# Mutating a minibinder against ClpS

The target is the ATP-dependent Clp protease adapter protein ClpS.

Target sequence: MVKEVPDQTPNNDEEGVITKEPPKSKKRKKPQKPGKFAVILHNDDYTPMEFVVYALQEVFNHPFDRAERIMLSVHKEGMGVAGIYRLEIAETKAYETAELAKENQYPLKITIEEIVE

Starting binder: LKKAARKLLKKLKKLARKGTKKAAKRAVRLAKKFARKQFGKKATVSATGPDEDSPKDGMPQQFMIRYPNGKTAIIFVQPPSDDSYDAAFIERR

A model of the two together, with the target as the first chain:
């Protein structure tokens, strides 16, 4: 008689997951302009609009009106750009946003995308 | 495409610095003209921000361009801020 499948799904890392695109295959080099990276929030059916506005104000330092517009882009267009930064700052802000979402058990997805100039 | 996008971004950055409703409306028109010119009549542009019927202040921060083949691109523009760049063209797959 077969007992069942342990169906626990370790989904605790789905909420606020940081997904990073692979960087370009460039070797470290002398003084080239540092890359620019967009931190992008993605729409989902569970994260409250008010939470997205709050995160945009607290982590990304947007005034309410800007935060609301970005939140509406996320809601209406499926995604919104929270800001554009050097990689280190983009990673920090994405991490902070993911942790805030995780603390509230929201599945907000945050990605970092390199801007090709 | 990238050269044209850089020219557009320079114009949008100037309009973002002005911060007026007139500049915001012009930015929307420029983004729509760019999309039609680069991707044709079937490309669409959407933005969350001022338009003919929107509140009068606030430059659009994002223009989404959708290609007929399902690909997308994003134009992001905002007034200068302490820790963020003020314009970018983001091509997505």
């Amino acid at each position: 008689m077969v007992k069942e499948v342990p169906d626990q799904t370790p989904n605790n890392d789905e909420e606020g997951v940081i997904t990073k695109e692979p960087p370009k295959s460039k070797k470290r080099k002398k003084p080239q302009k540092p890359g620019k990276f967009a931190v992008i929030l993605h729409n989902d059916d569970y994260t409250p609009m008010e939470f997205v506005v709050y995160a945009l104000q607290e982590v990304f330092n947007h005034p309410f009106d800007r935060a609301e517009r970005i939140m509406l882009s996320v809601h209406k267009e499926g995604m919104g750009v929270a800001g554009i930064y050097r990689l280190e700052i983009a990673e920090t802000k994405a991490y902070e946003t993911a942790e805030l979402a995780k603390e509230n058990q929201y599945p907000l997805k945050i990605t970092i995308e390199e801007i090709v100039e | 495409l990238k050269k044209a996008a850089r020219k557009l971004l320079k114009k949008l950055k100037k309009l973002a610095r002005k911060g007026t409703k007139k500049a915001a409306k012009r930015a929307v028109r420029l983004a729509k003209k760019f999309a039609r010119k680069q991707f044709g009549k079937k490309a669409t542009v959407s933005a969350t921000g001022p338009d003919e019927d929107s509140p009068k202040d606030g430059m659009p921060q994002q223009f989404m361009i959708r290609y007929p083949n399902g690909k997308t691109a994003i134009i992001f523009v905002q007034p200068p801020s302490d820790d963020s760049y003020d314009a970018a063209f983001i091509e997505r797959r």

Every structure and outcome here is a computed prediction, and real binding may differ.

## Gln61 to Asn and Phe89 to Ala

With Gln61 shortened to Asn and Phe89 to Ala, the binder ranks worse than the starting design. Gln61, in its second strand, only grazes target Arg66, Arg69 and Ile70, while Phe89, in the fourth, brushes target Ile115 and Val116. The variant cannot be placed reliably, which such light contacts do not explain. The starting design remains the current lead.

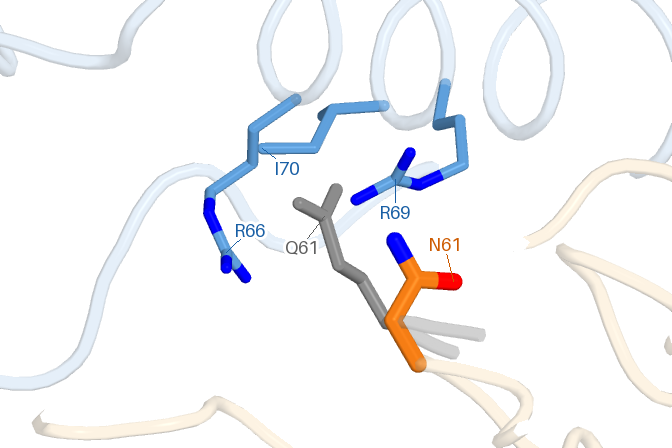
Binder Gln61 to Asn near target Arg66, Arg69 and Ile70, with the old side chain gray, the new one orange and target residues blue. Here and below, any dashes link polar atoms that lie close in one sampled model; the description keeps to bonds found in a majority of the models.

## Arg6 to Tyr and Arg92 to Tyr

Replacing binder Arg6 and Arg92 with tyrosines makes binding less likely, by the model. In the current lead, Arg6 on the first helix hydrogen-bonds to the backbone of target Glu117. Arg92 on the fourth strand lies against target Met79 and forms a salt bridge with Glu113. Tyrosine lacks arginine's charge and flexibility, but with the variant's position uncertain, neither mutation can be singled out.

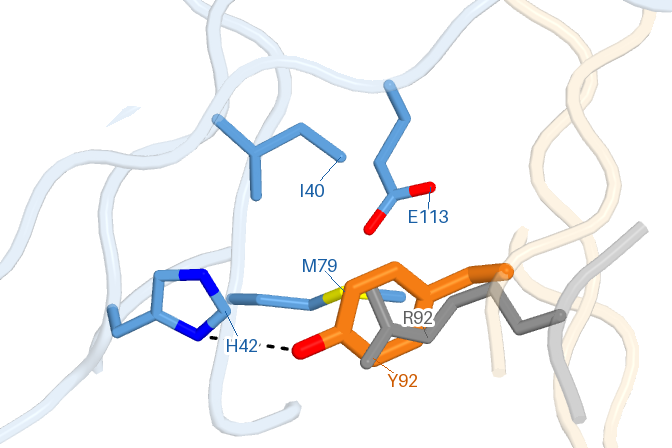
Binder Arg92 to Tyr, with target Ile40, His42, Met79 and Glu113.

## Ala88 to Leu and Ile90 to Tyr

This variant carries Leu for Ala88 and Tyr for Ile90, and it ranks worse. Both original residues, in the binder's fourth strand, rest on target Ile115, and Ile90 also meets target Ala38. No dependable complex emerges, perhaps because the larger side chains crowd a patch that is already filled.

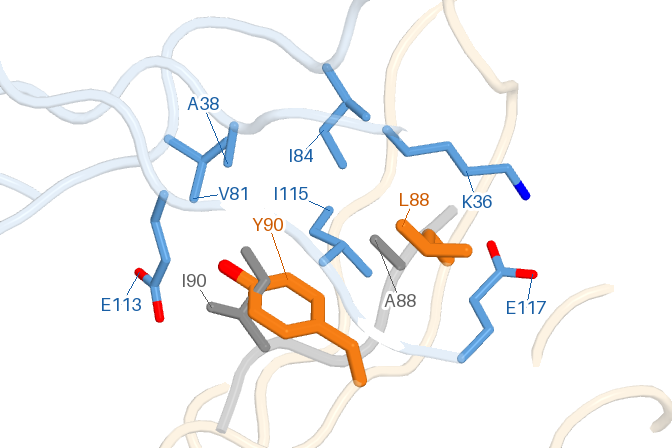
Binder Ala88 to Leu and Ile90 to Tyr, with target residues including Ala38, Val81 and Ile115.

## Tyr85 to Trp and Ala87 to Met

Mutating binder Tyr85 to Trp and Ala87 to Met gives a variant the model finds less likely to bind. The loop residue Tyr85 sits against the target's Lys36, Ile84 and Tyr85, and makes a backbone hydrogen bond with that Ile84. Ala87 has no consistent partner. A wider ring could disturb the loop, although the binding mode is too uncertain to tell.

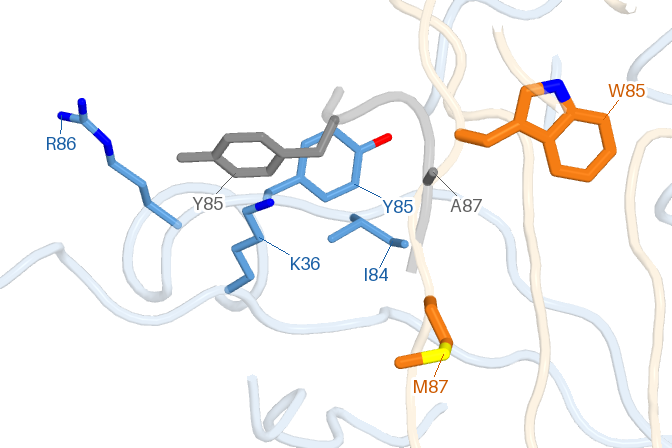
Binder Tyr85 to Trp and Ala87 to Met, overlaid on the earlier pose, with target Lys36, Ile84, Tyr85 and Arg86.

## Ile74 to Trp

Tryptophan in place of binder Ile74 ranks worse. From the third strand, the isoleucine packs against target Met79 and Val81, a good match of nonpolar surfaces. With Trp, the model no longer settles on an arrangement, suggesting that the ring is too bulky here.

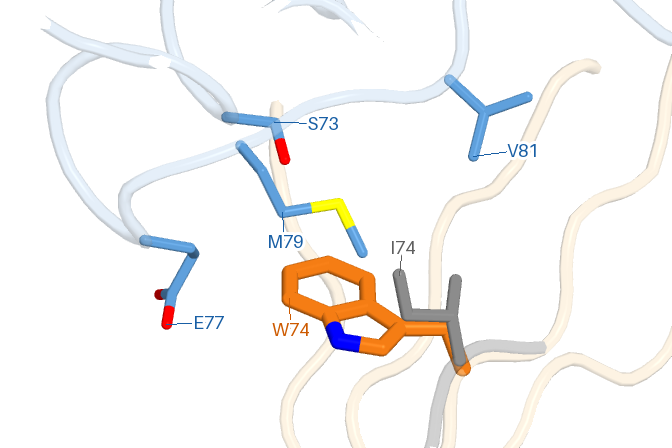
Binder Ile74 to Trp, with target Ser73, Glu77, Met79 and Val81.

## Phe89 to Lys and Arg92 to Ile

Combining Phe89 to Lys with Arg92 to Ile leaves the binder less likely to bind, by the model. The first mutation puts a charge where the ring skims target Ile115 and Val116. The second removes the charge that pairs with target Glu113. The complex is poorly defined, so their effects cannot be separated.

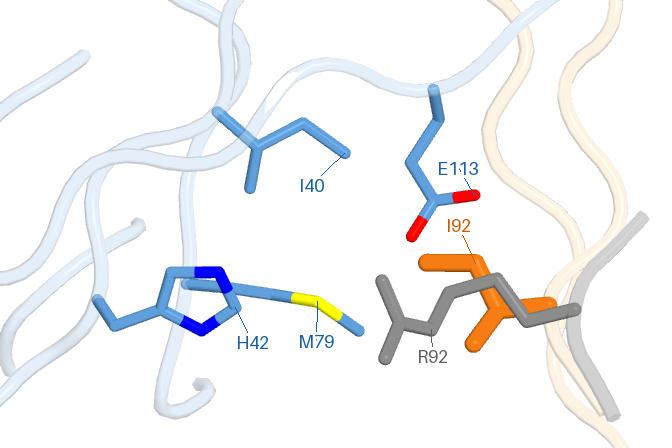
Binder Arg92 to Ile, with target Ile40, His42, Met79 and Glu113.

## Ile74 to Lys

When binder Ile74 becomes Lys, the variant ranks worse. It has no trustworthy placement, plausibly because burying a charge against target Met79 and Val81 is costly. Taken with the Trp result, this suggests that the position needs a nonpolar side chain of moderate size.

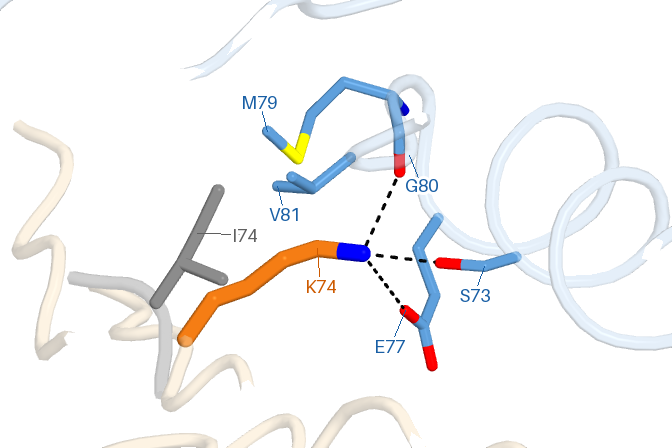
Binder Ile74 to Lys, with target residues including Glu77, Met79 and Val81.

## Pro50 to Gln and Gln62 to Tyr

The pair Pro50 to Gln and Gln62 to Tyr lowers the predicted likelihood of binding. Binder Pro50, in a loop, hardly reaches target Arg69, whereas Gln62, in the second strand, hydrogen-bonds to the backbone of target Met79 and Val81. The variant's docking is unresolved. Tyrosine may be unable to replace the amide, or the loop may miss proline's rigidity.

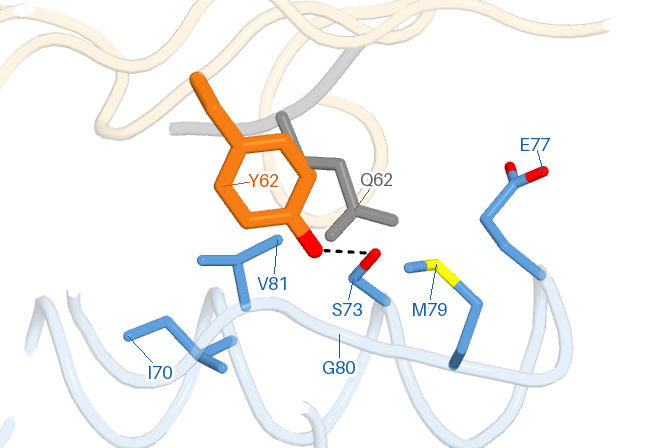
Binder Gln62 to Tyr, with target residues including Ser73, Met79 and Val81.

## Thr48 to Tyr and Pro79 to Tyr

Tyrosines at binder Thr48 and Pro79 produce a variant that ranks worse. Thr48, in the first strand, leans on Leu72 of a target helix, and the loop residue Pro79 lightly touches target Arg66. The model gives no firm pose, and crowding against the helix is only one possible cause. The starting design is still the current lead.

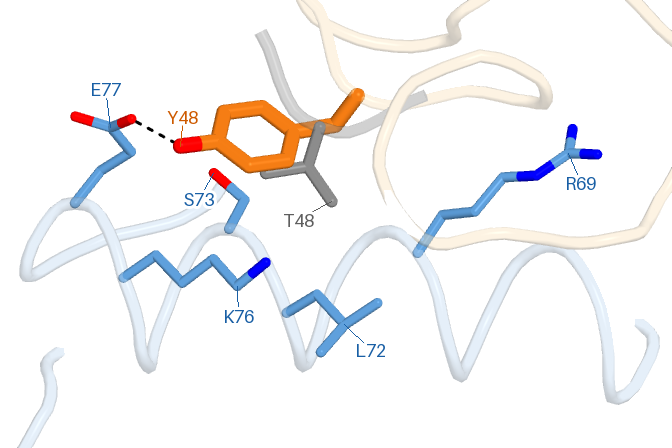
Binder Thr48 to Tyr, with target Arg69, Leu72, Ser73, Lys76 and Glu77.

## Arg6 to His and Arg92 to Ile

With His replacing Arg6 and Ile replacing Arg92, the binder is more likely to bind, by the model. His6 loses the hydrogen bond to target Glu117 and keeps only a faint contact. Ile92 gives up the salt bridge to target Glu113 but still packs on Met79, and binder Met59 gains a backbone hydrogen bond to target Arg69.

A compact hydrophobic residue may suit Met79 better than arginine does. Ile92 also appeared in the lower-ranked Lys89 variant, which casts suspicion on that lysine. Both mutations carry forward into the current lead.

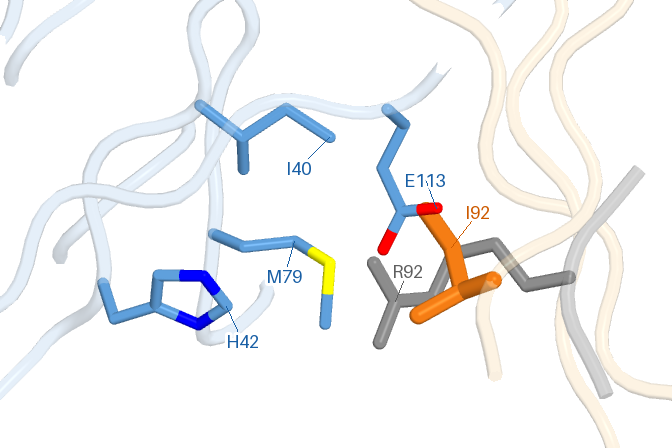
Binder Arg92 to Ile, with target Ile40, His42, Met79 and Glu113.

## Ile92 to Arg

Reverting binder Ile92 to Arg, with His6 retained, ranks worse. The salt bridge to target Glu113 returns, and binder Tyr85 picks up target Arg86, but position 92 no longer packs on target Met79. This single mutation isolates the benefit of Ile92, which stays. Nonpolar packing seems to be worth more here than a charge pair, for which water competes.

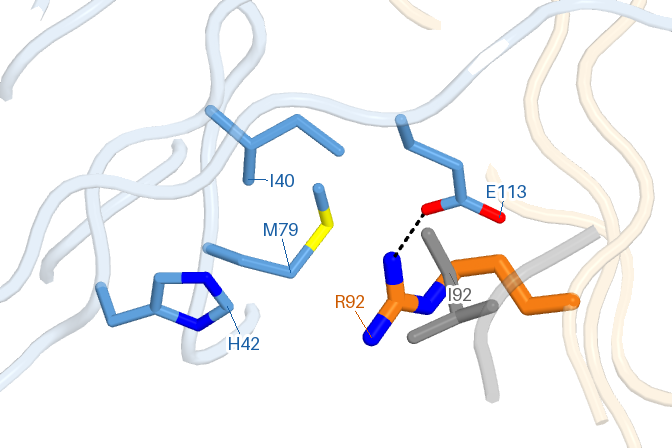
Binder Ile92 to Arg, with target Ile40, His42, Met79 and Glu113.

## Met59 to Phe and Ile92 to Arg

Pairing Met59 to Phe with Ile92 to Arg makes the binder far less likely to bind, by the model. Phe59, in a loop, loses the backbone hydrogen bond to target Arg69 and only skims it and the target's Arg66. Binder Thr48 leaves target Leu72, while binder Ala87 gains a backbone hydrogen bond to target Lys36.

Arg92 reaches both Met79 and Glu113 on the target this time, so lost packing at that position cannot explain the drop. Looser contact with the target helix may contribute. Neither mutation is kept.

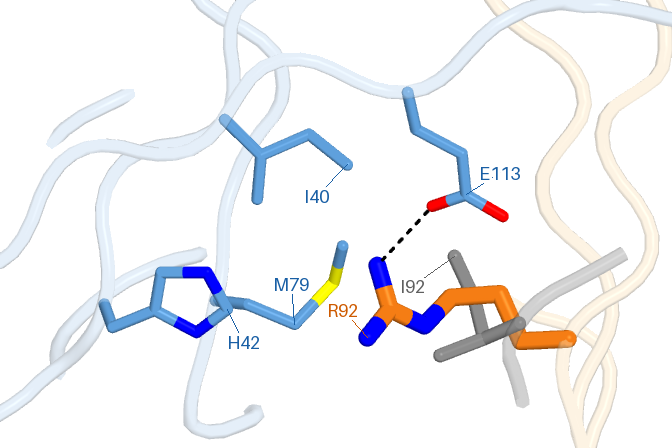
Binder Ile92 to Arg, with the old binder overlaid on the new pose, beside target Ile40, His42, Met79 and Glu113.

## Gln62 to Phe and Met64 to Ile

The variant with Gln62 to Phe and Met64 to Ile, both in the second strand, ranks far worse. Phe62 packs against target Ile70, Ser73 and Val81 but cannot make glutamine's hydrogen bonds to the target backbone. The shorter Ile64 keeps target Glu77 and loses Met79.

The binder shifts: its Thr48 leaves target Leu72, and its Asp57 and Met59 lose backbone hydrogen bonds to target Arg69. New contacts from binder Leu9, Thr72 and Phe89 do not compensate. Both aromatics tried at position 62 accompany a decline, though neither is tested alone. The current lead is unchanged.

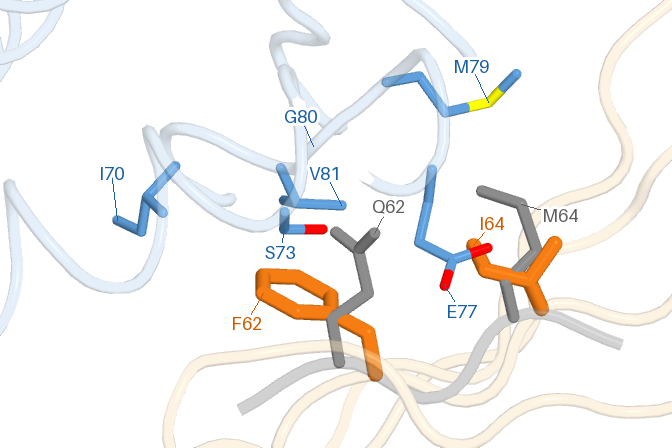
Binder Gln62 to Phe and Met64 to Ile, with target residues including Ile70, Ser73, Glu77, Met79 and Val81.

## Phe76 to Ile

Swapping Phe76 for Ile in the binder's third strand ranks better. The ring touched target Val81 and Ile84, while isoleucine touches only Val81. Elsewhere, binder His6 and Leu9 settle against target Val116 and Glu117, respectively, and binder Ser84 gains a backbone hydrogen bond to target Lys36. Binder Met59 and Gln61 let go of target Arg69 and Arg66.

The smaller, strand-favoring side chain may let the binder sit closer to the target's C-terminal end. Ile76 joins the current lead.

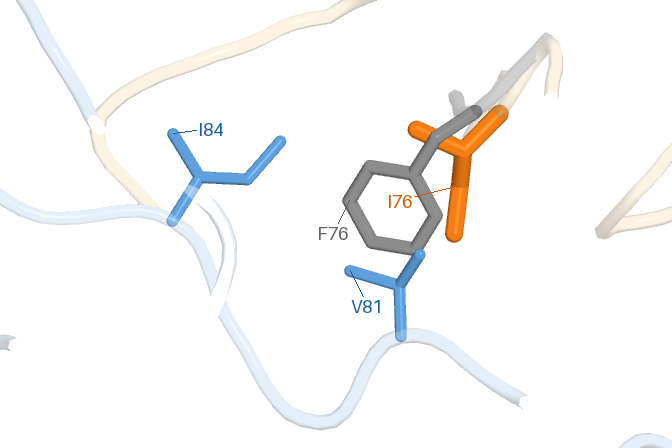
Binder Phe76 to Ile, with target Val81 and Ile84.

## His6 to Arg and Met59 to Phe

Changing His6 to Arg and Met59 to Phe makes the binder far more likely to bind, by the model. Arg6 packs on target Val116 as histidine did, and neither Met nor Phe at 59 holds a stable target contact. Binder Lys13 now hydrogen-bonds to the backbone of target Glu117, and binder Thr72 meets target Met79. Binder Gln62 trades its bonds to the target backbone for one to Ser73, a residue that binder Thr48 no longer touches.

The mutated residues' own contacts do not explain the size of the gain. Phe59 was also part of a large decline, so its effect may depend on the surrounding sequence. Both mutations enter the current lead.

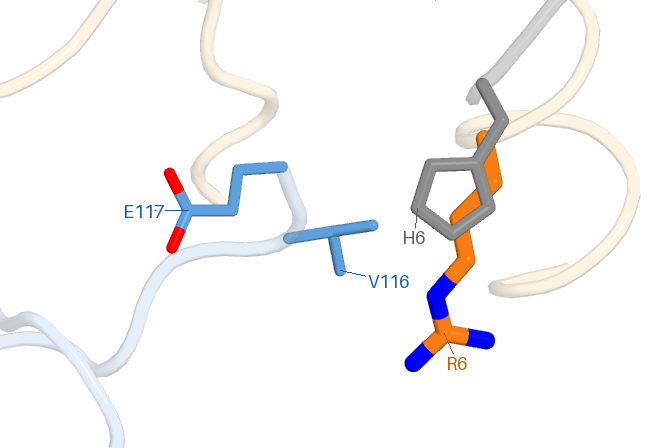
Binder His6 to Arg, with target Val116 and Glu117.

## Gly49 to Tyr

Putting Tyr at binder Gly49 ranks worse. Neither residue engages the target from this loop, yet other contacts disappear: binder Leu9 with target Val116, binder Lys13 with target Glu117, and binder Ile90 with target Val81. Glycine may allow a backbone shape that helps seat the rest of the binder, and it is retained.

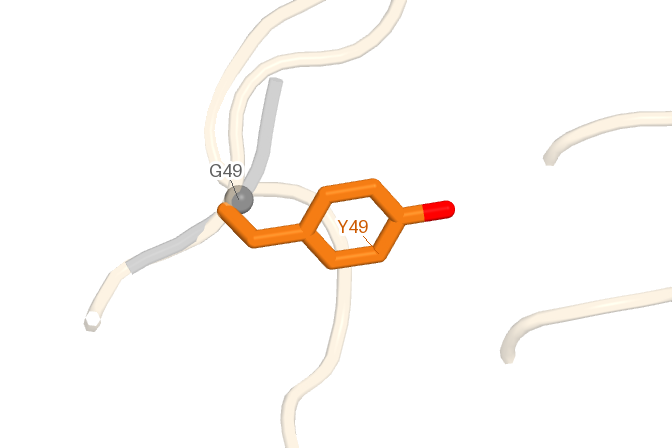
Binder Gly49 to Tyr, with no target residue near enough to show.

## Glu52 to Val and Gln78 to Glu

The loop mutations Glu52 to Val and Gln78 to Glu give a variant that the model rates less likely to bind. Binder Glu52 lies on target Leu72 and forms a salt bridge with Lys76, and the short, neutral valine does neither. Glu78 turns a glancing contact with target Arg66 into a salt bridge, but binder Asp83 loses its own bridge to that arginine, and binder Ile90 leaves target Val81. The new charge pair appears merely to replace an existing one, and neither mutation is kept.

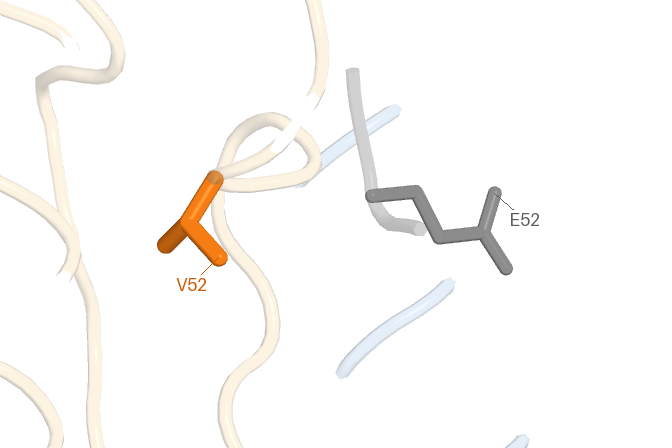
Binder Glu52 to Val, with the old binder overlaid on the new pose and no target residue near enough to show.

## What the predictions favor against ClpS

The best design differs from the start by Met59 to Phe, Phe76 to Ile and Arg92 to Ile. It ranks far better, and its interface is predicted with confidence.

Final binder: LKKAARKLLKKLKKLARKGTKKAAKRAVRLAKKFARKQFGKKATVSATGPDEDSPKDGFPQQFMIRYPNGKTAIIIVQPPSDDSYDAAFIEIR

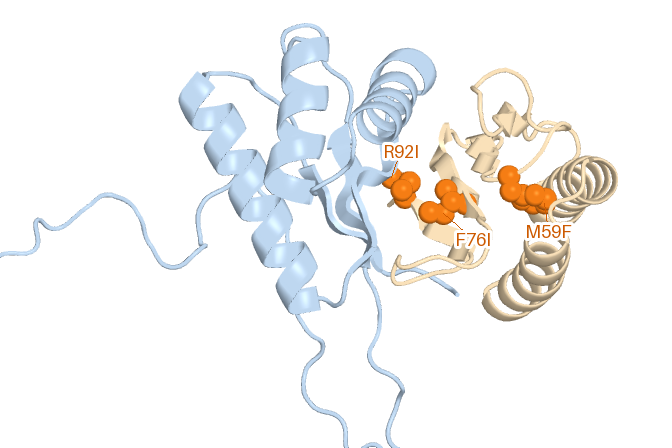
The final complex, with the target pale blue, the binder pale orange and side chains that differ from the start as orange spheres.

The predictions favor moderately sized nonpolar side chains over the target's strands. Binder Ile74, Ile76, Ile90 and Ile92, helped by Met64 and Ala88, cover target Ala38, Ile40, Met79, Val81 and Ile115. Single mutations support isoleucine at 74, 76 and 92, while evidence for the others is less direct.

Around this patch, the modelled interface relies on polar partners. Binder Ser46 and Arg66 engage target Glu77, and binder Gln62 bonds to target Ser73. The binder's acidic Glu52 and Asp83 pair with target Lys76 and Arg66. Binder Ser84 and Tyr85 hold target Ile84, while the first helix and Phe89 gather around target Val116, with binder Lys13 reaching the backbone of target Glu117.

The predictions argue against a large ring at binder position 74 or 76, a positive charge at 74 or 92, and tyrosine in place of Gly49. More tentatively, they disfavor aromatics at 62 and the loss of the acid at 52. An added salt bridge is not enough to improve a design here, and close nonpolar fit appears to matter more.